The target was a GreA/GreB transcription elongation factor C-terminal domain-containing protein from Verrucomicrobiota. Its binding site spanned strands and loops, with exposed leucines and methionines bordered by acidic residues.

Target sequence: MHGKFDESGERRLSIPVVTKAEVISILQKQLADQVGVMKSALAVSNEGSSGDEAKSEGKYDTRAIEAAYLAEAQAEQLAQAEAALGVFQRFEAPDYSISDSVGPGALVEAEVDGDLSFFFLAPTGGGLTTEFLGCELTVITPESRLYQSLADKKMGDSLDSPPLTIMGLE

Starting minibinder, 65 residues: RRRERERFFPDFSRDREKLFEFFDRMLKLLPRQFDRLVKNGADPDEIAEIFYRMFYNLYQLFRQL

In silico complex, binder last:
């Protein structure tokens, strides 16, 4: 991006807005926070379904069986979330210029239904949202239809479904 | 000196049409976004950044003609 000057015209004041790298860090923290919540929930579930006590009651008590299923499901969700976080953390998003085609790690500025929205093309973390420049930013991943529709598009290109025009790329 | 792209790019009329469509869409989008962001109490620097980015993007598209 081109720099801005203060009244003296000699140097740019500090950038007052969130950058692409900073918004990626915010998204990473959101994923890490979700993992933390899942760890806490699993710890509570495991304490509530202690094996010996639950099995003794659970021979005639479906609550122990249901608690064990919940804990197992939560452990699986946690493992998947930890894997997704790891992939997101290791991913190095390249910088895109306005002349490039949309690809992995692109931050796409788009007009959708007359409003400005941002999309970050990430390997994991699909559906995460945050605010960027006062607008909604959404993480999309390769399994989503929108990601696949945006891939290889260029600035100024439009989609029909959903109706979307690419207004910027970084 | 005028843009040399006209002599080296056989799809010039299509490129010019895409630039006009982008500009037209930008002109419809920016006032709406300005109004929305002001009403939502957005930081003036964020609003300015959106305008700067949009005109910078237009400029870059113009240079590719």
């Amino acid at each position: 991006m081109h720099g801005k000057f203060d009244e003296s015209g000699e140097r740019r004041l500090s950038i007052p807005v969130v950058t692409k790298a900073e918004v990626i860090s915010i998204l990473q923290k959101q994923l890490a926070d979700q993992v933390g919540v899942m760890k806490s929930a699993l710890a509570v579930s495991n304490e509530g379904s202690s094996g010996d006590e639950a099995k003794s009651e659970g021979k005639y008590d479906t609550r122990a069986i249901e608690a064990a299923y919940l804990a197992e499901a939560q452990a699986e969700q946690l493992a998947q979330a930890e894997a997704a976080l790891g992939v997101f953390q290791r991913f190095e998003a390249p910088d895109y210029s306005i002349s490039d085609s949309v690809g992995p790690g692109a931050l796409v500025e788009a007009e959708v239904d007359g409003d400005l929205s941002f999309f970050f093309l990430a390997p994991t973390g699909g559906g995460l949202t945050t605010e960027f420049l006062g607008c909604e930013l959404t993480v999309i991943t390769p399994e989503s239809r929108l990601y696949q529709s945006l891939a290889d598009k260029k600035m100024g290109d439009s989609l029909d479904s959903p109706p979307l025009t690419i207004m910027g790329l970084e | 000196r005028r843009r040399e792209r006209e002599r080296f790019f056989p799809d010039f009329s299509r490129d010019r049409e895409k630039l006009f469509e982008f500009f037209d869409r930008m002109l419809k989008l920016l006032p709406r976004q300005f109004d929305r962001l002001v009403k939502n109490g957005a930081d003036p620097d964020e609003i300015a950044e959106i305008f700067y980015r949009m005109f910078y993007n237009l400029y870059q598209l113009f240079r590719q003609l």

The binder's first helix set Lys18, Arg25, Arg32 and Arg36 against the target's Asp157, Glu111 and Asp115. Its second helix lay across target Leu116, Leu133, Met155 and Met167. All structures and binding effects here were computed, and however believable, none was measured. Each design was compared with the reference, meaning the best design up to that point, initially the starting binder.

## Design 1: position 29

Leu29Phe ranked far worse than the reference. In the first helix, Leu29 had rested against target Glu111, Asp115 and Leu116. The variant could not be placed reliably on the target, so poor accommodation of the larger ring is only a possibility.

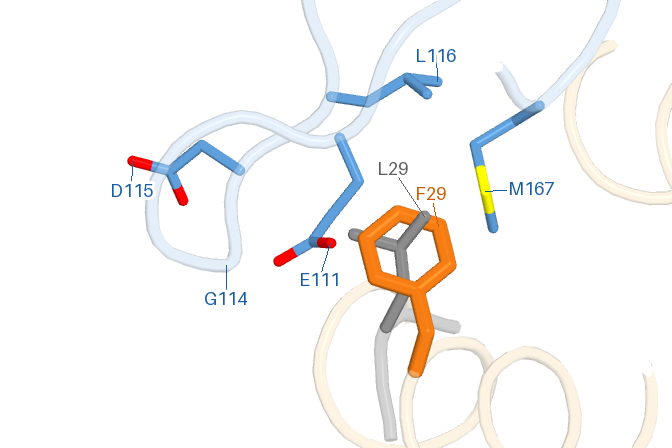
Leu29Phe near target Glu111, Asp115 and Leu116, with the old side chain gray, the new one orange and target residues blue. The close-ups each come from a single predicted structure, whose polar contacts are dashed; the text goes by what most predictions agree on, which may be fewer bonds.

## Design 2: positions 45 and 52

Asp45Tyr + Tyr52Thr underperformed in silico. In the second helix, position 45 lost its contact with target Pro16, while position 52, previously unengaged, reached target Ile15. The exchange may have been a poor one, but the two replacements were not separated.

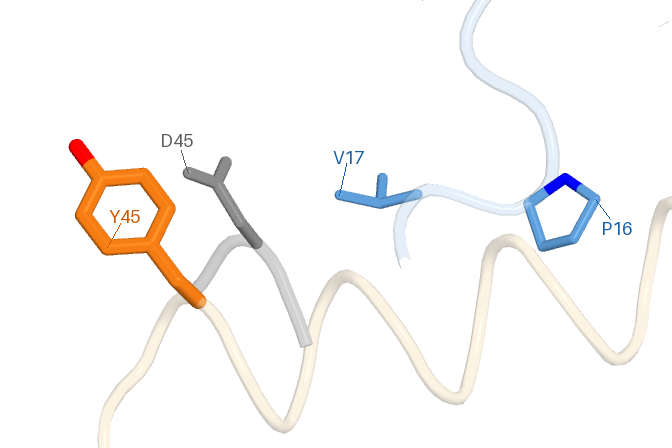
Asp45Tyr with target Pro16 and Val17.

## Design 3: positions 22 and 54

With Phe22Leu + Met54Phe, the modelled interaction got much weaker. Position 22 in the first helix kept target Met155 but traded Met167 for Gly156, while position 54 in the second still met Met167. Both stayed hydrophobic, suggesting that shape also mattered around these methionines.

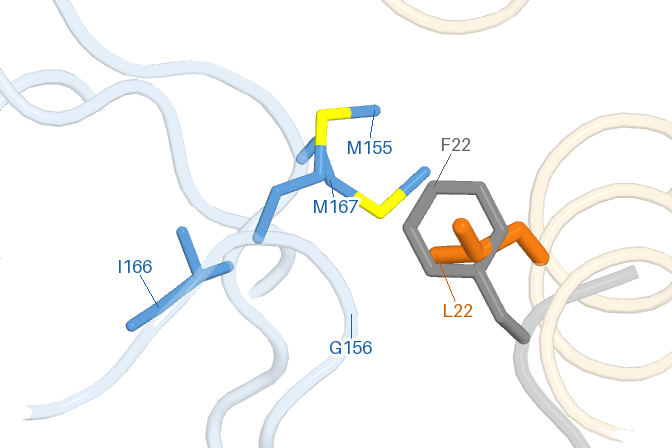
Phe22Leu with target Met155, Gly156 and Met167.

## Design 4: positions 26 and 37

Met26Ile + Leu37Lys ranked worse. Either residue at 26 only grazed target Met167. Further along the first helix, Lys37 replaced packing against target Gly134 with hydrogen bonds to the Leu133 and Gly134 backbone. Binder Arg32 lost its backbone bond to target Gly114, possibly offsetting that gain.

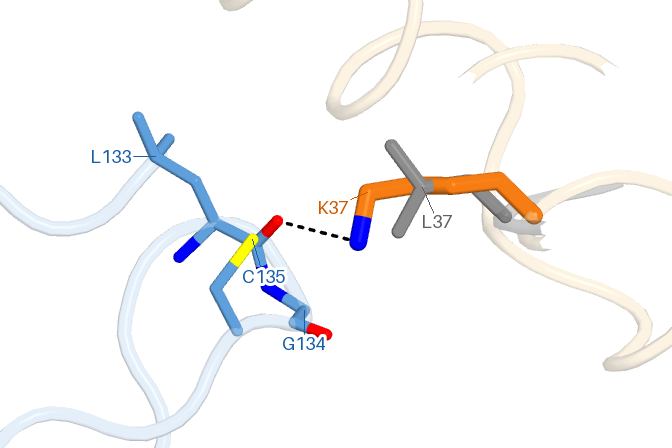
Leu37Lys beside target Leu133, Gly134 and Cys135.

## Design 5: positions 32 and 46

Arg32Gln + Glu46Leu underperformed badly in silico. Neutral Gln32 still touched target Gly114 but lacked arginine's backbone hydrogen bond there and its salt bridge to Asp115. Leu46 kept target Leu133, although binder Glu49 and Ile50 lost contact with Leu133 and Leu116, respectively. The missing salt bridge is a plausible cause, but was not isolated.

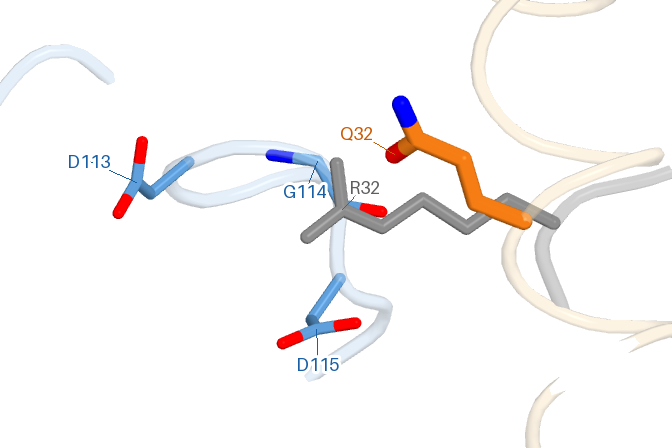
Arg32Gln beside target Gly114 and Asp115.

## Design 6: position 46

Glu46Gly made the modelled interaction far weaker. The second-helix glutamate had leaned on target Leu133, which glycine hardly reached, and binder Glu49 lost target Val17. Removing the side chain probably cost both packing and helix stability.

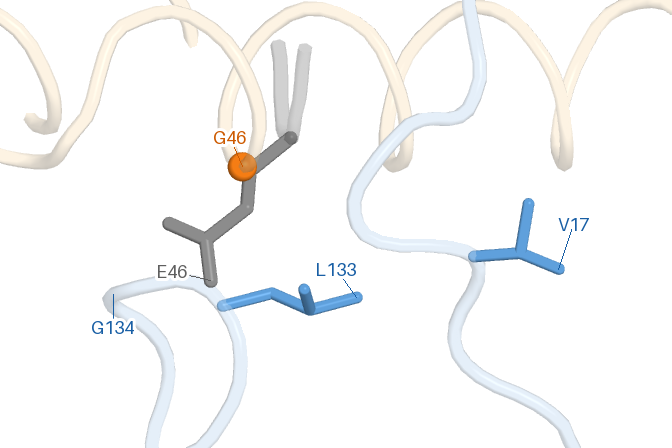
Glu46Gly with target Val17 and Leu133.

## Design 7: position 61

Leu61Gln ranked much worse. Late in the second helix, Leu61 had covered target Met155, and with glutamine no dependable binding arrangement emerged. A polar amide was presumably a poor partner for the nonpolar methionine.

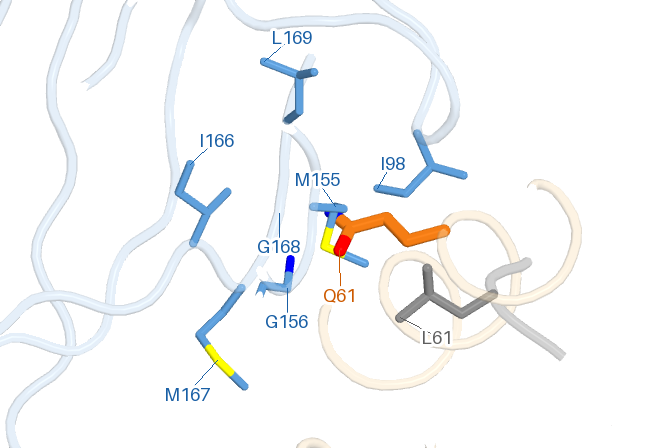
Leu61Gln laid onto the earlier design's pose, near target Ile98, Met155 and Met167.

## Design 8: position 36

The modelled interaction weakened sharply with Arg36Met. A salt bridge to target Asp115 dwindled to a glancing contact, and binder Gln33 moved its hydrogen bond from Asp115 to the target's Leu116 backbone. Methionine's lack of charge and side-chain hydrogen-bond donors likely suited this acidic edge poorly.

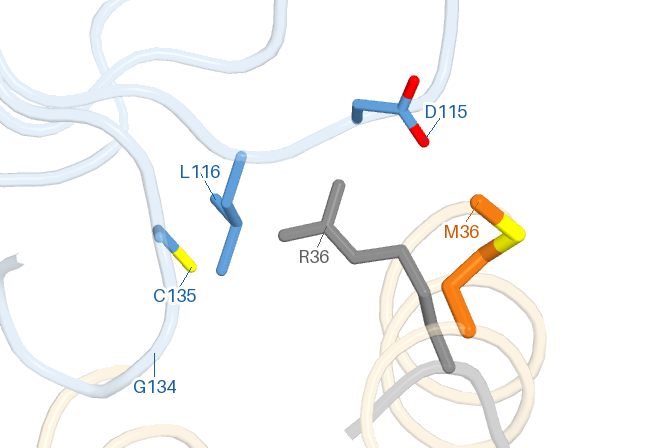
Arg36Met near target Asp115, Leu116 and Gly134.

## Design 9: position 54

Met54Tyr greatly underperformed in silico. The flexible second-helix methionine had nestled against target Met167, whereas the variant's placement was uncertain. Together with the earlier phenylalanine, which came paired with another replacement, this hinted that aromatic rings fitted poorly here.

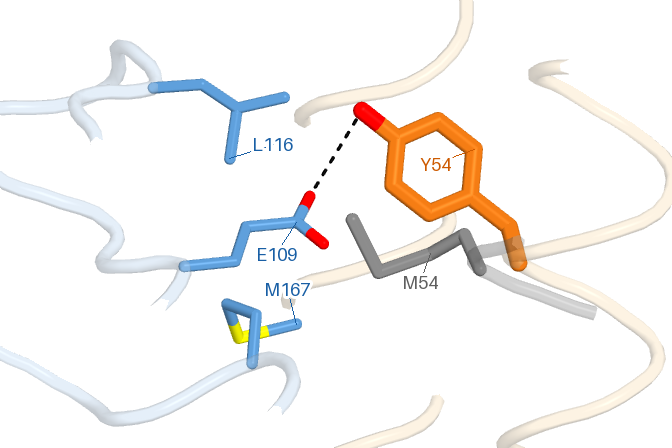
Met54Tyr with target Glu109, Leu116 and Met167.

## Design 10: position 49

Glu49Lys left the ranking essentially unchanged and was not kept. This second-helix position retained target Leu133 but lost Val17, while minor contacts elsewhere came and went. Tolerance of a charge reversal suggested that the side chain's hydrocarbon stem mattered more than its tip.

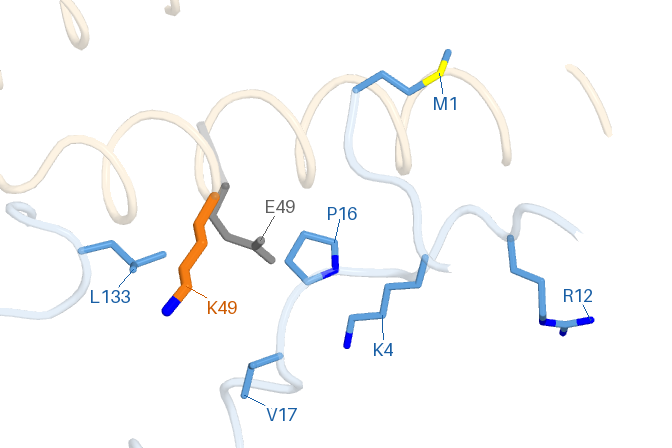
Glu49Lys near target Pro16, Val17 and Leu133.

## Design 11: position 42

Ala42Lys ranked far worse. From the loop between the helices, where alanine had made no lasting contact, lysine formed a salt bridge to target Glu131. However, binder Arg25 and Glu46 lost their packing against target Met167 and Leu133, and Gln33 its hydrogen bond to Asp115. Those losses may have outweighed the peripheral gain.

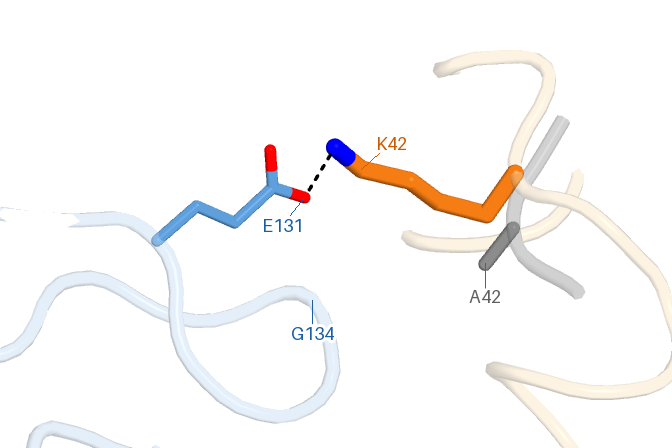
Ala42Lys with target Glu131 and Gly134.

## Design 12: positions 25 and 61

Arg25Pro + Leu61Ile gave a much weaker modelled interaction. Arg25 had paired with target Glu111, hydrogen-bonded to Thr165 and lain against Met167, while Leu61 had met Met155. The variant yielded no trustworthy complex. Proline probably disturbed the first helix, though isoleucine may also have contributed.

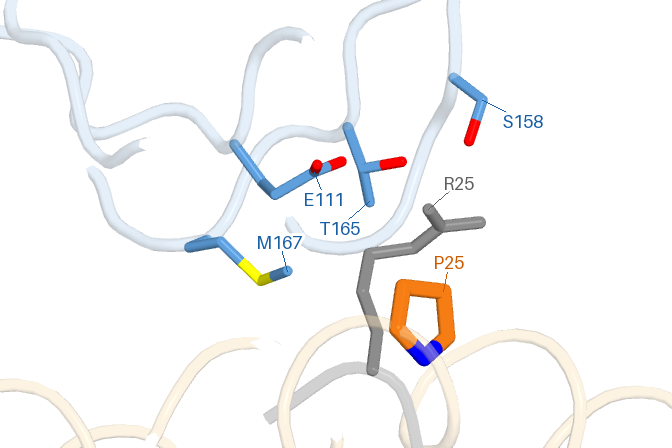
Arg25Pro with target Glu111, Thr165 and Met167.

## Design 13: position 46

Glu46Ile ranked better and became the reference. Like glutamate, isoleucine lay against target Leu133, and binder Arg36 gained a hydrogen bond to the target's Gly134 backbone. A substantial nonpolar side chain plausibly suited Leu133 better than a carboxylate or glycine. Leucine had been tried only alongside Arg32Gln, so its own effect remained unknown.

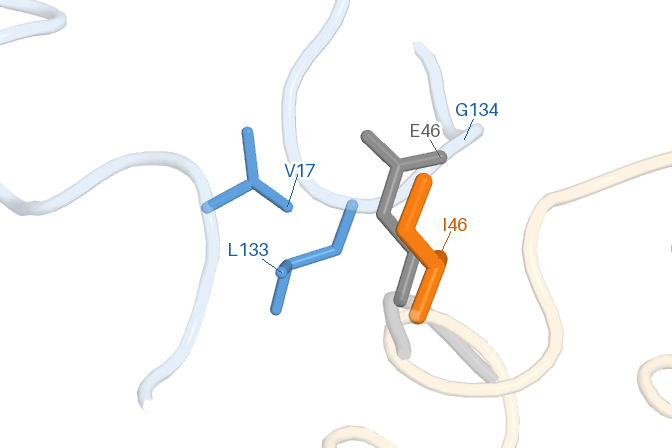
Glu46Ile beside target Val17, Leu133 and Gly134.

## Design 14: position 29

Leu29Phe, now added to Glu46Ile, again ranked far worse. The ring kept leucine's partners and also reached target Gly114 and Met167. Binder Arg25 and Arg32 lost their salt bridges to target Glu111 and Asp115, although Arg36 gained one to Asp115. The added bulk apparently came at its neighbours' expense.

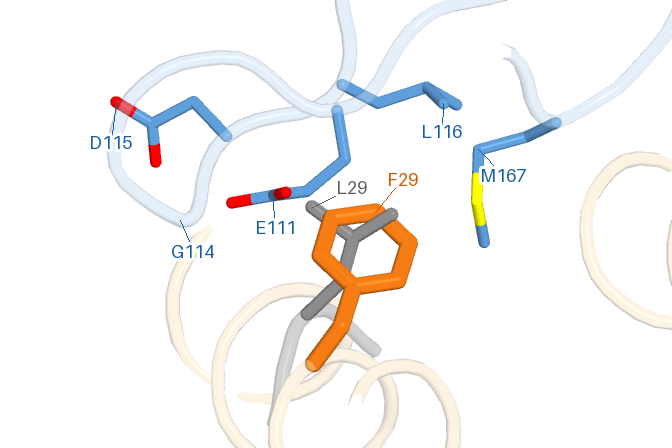
Leu29Phe among target Glu111, Gly114, Asp115, Leu116 and Met167.

## Design 15: positions 4 and 6

Glu4Tyr + Glu6Pro underperformed the reference in silico. Neither position in the binder's N-terminal loop engaged the target consistently, before or after, so the contacts did not explain the result.

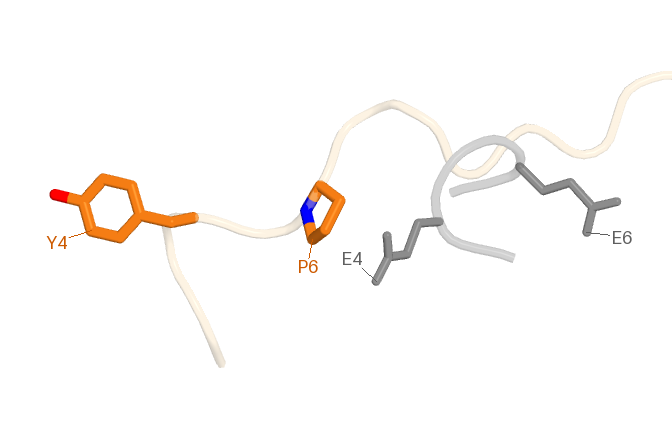
Glu4Tyr + Glu6Pro, with the old binder laid onto the new pose and no target residue close enough to draw.

## Design 16: positions 6 and 50

With Glu6Pro + Ile50Val, the modelled interaction got stronger, and both joined Glu46Ile in the reference. Pro6 just brushed target Ser97, while the smaller Val50 in the second helix kept target Leu133 but released Leu116. The binder shifted, bringing its loop residue Phe9 onto target Met155 and Pro10 onto Ile98 and Ser99. The first helix gave up some contacts with target Met167 and Asp115. The new loop packing may explain the gain, but neither replacement was tested alone, and Glu6Pro had also featured in the preceding, lower-ranked design.

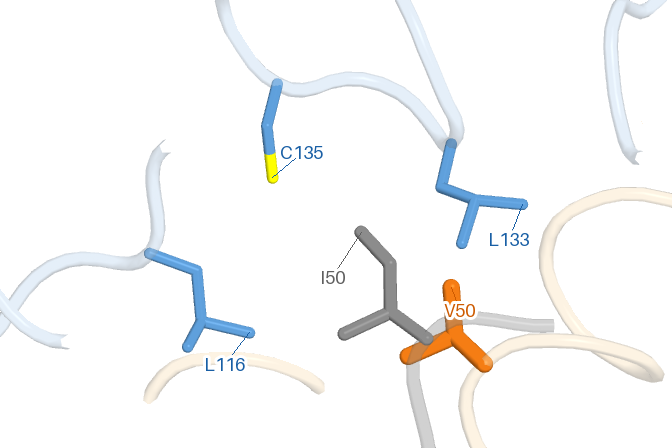
Ile50Val with target Leu116, Leu133 and Cys135.

## Design 17: positions 8 and 13

Phe8Asn + Ser13Glu ranked worse. Phe8 had only skimmed target Ile98 and Ser99, and neither new loop residue held a contact. The binder moved, regaining some first-helix packing while its Phe9 and Pro10 left target Met155, Ile98 and Ser99. The replaced residues may have helped position the loop indirectly.

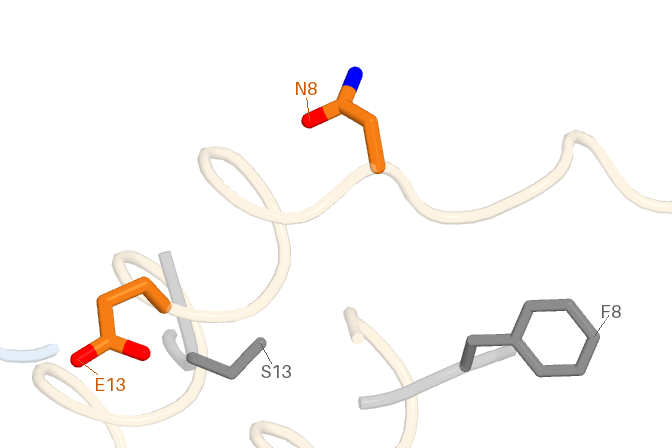
Phe8Asn + Ser13Glu, with the old binder laid onto the new pose and no target residue near enough to show.

## Design 18: position 36

Arg36Lys weakened the modelled interaction. Arginine had hydrogen-bonded to the backbone of target Leu133 and Gly134, whereas lysine made only marginal contact with Asp115. The binder shifted, again losing the Phe9 and Pro10 packing. Charge alone seemed insufficient without arginine's reach and multiple hydrogen-bond donors.

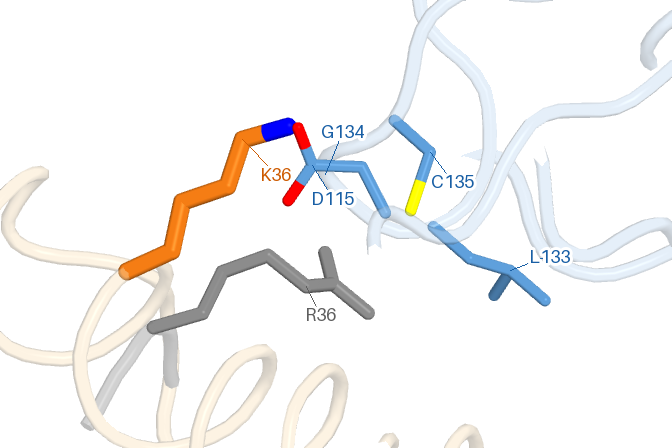
Arg36Lys near target Asp115, Leu133 and Gly134.

## What the predictions favored

The best design, Glu6Pro + Glu46Ile + Ile50Val, ranked far better than the start and had a confidently predicted interface.

Final sequence: RRRERPRFFPDFSRDREKLFEFFDRMLKLLPRQFDRLVKNGADPDIIAEVFYRMFYNLYQLFRQL

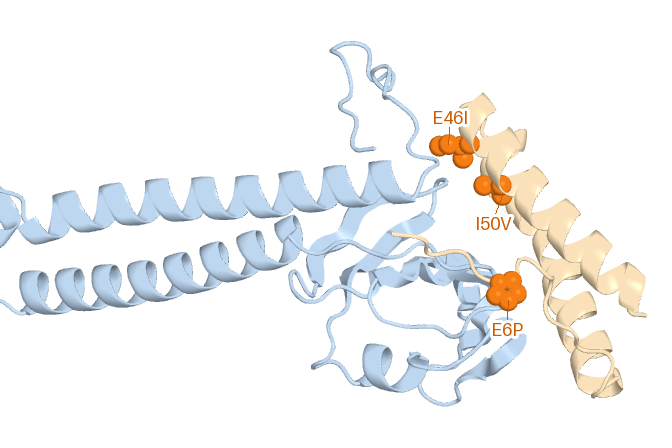
The final complex, with the target pale blue, the binder pale orange and side chains differing from the start as orange spheres.

The predictions favored nonpolar cover for the target's leucines and methionines. Binder Ile46 and Val50 met target Leu133, Leu29 met Leu116, and Phe22 spanned Met155 and Met167. From the binder's loop, Phe9, Pro10 and Phe12 extended that cover over target Ile98 and Met155.

Around this core, they favored basic side chains. Binder Lys18, Arg25, Arg32 and Arg53 paired with target Asp157, Glu111, Asp115 and Glu170, respectively, although Lys18 and Arg53 were never varied. At binder position 36, arginine bonded to the target backbone and outranked both methionine and lysine, while position 49 accepted either charge.

On the binder, the predictions argued against phenylalanine at 29, tyrosine at 54, glycine at 46, glutamine at 61 and lysine at 42. Less certainly, because those replacements came in pairs, they also disfavored giving up Phe22, Arg25 or Arg32.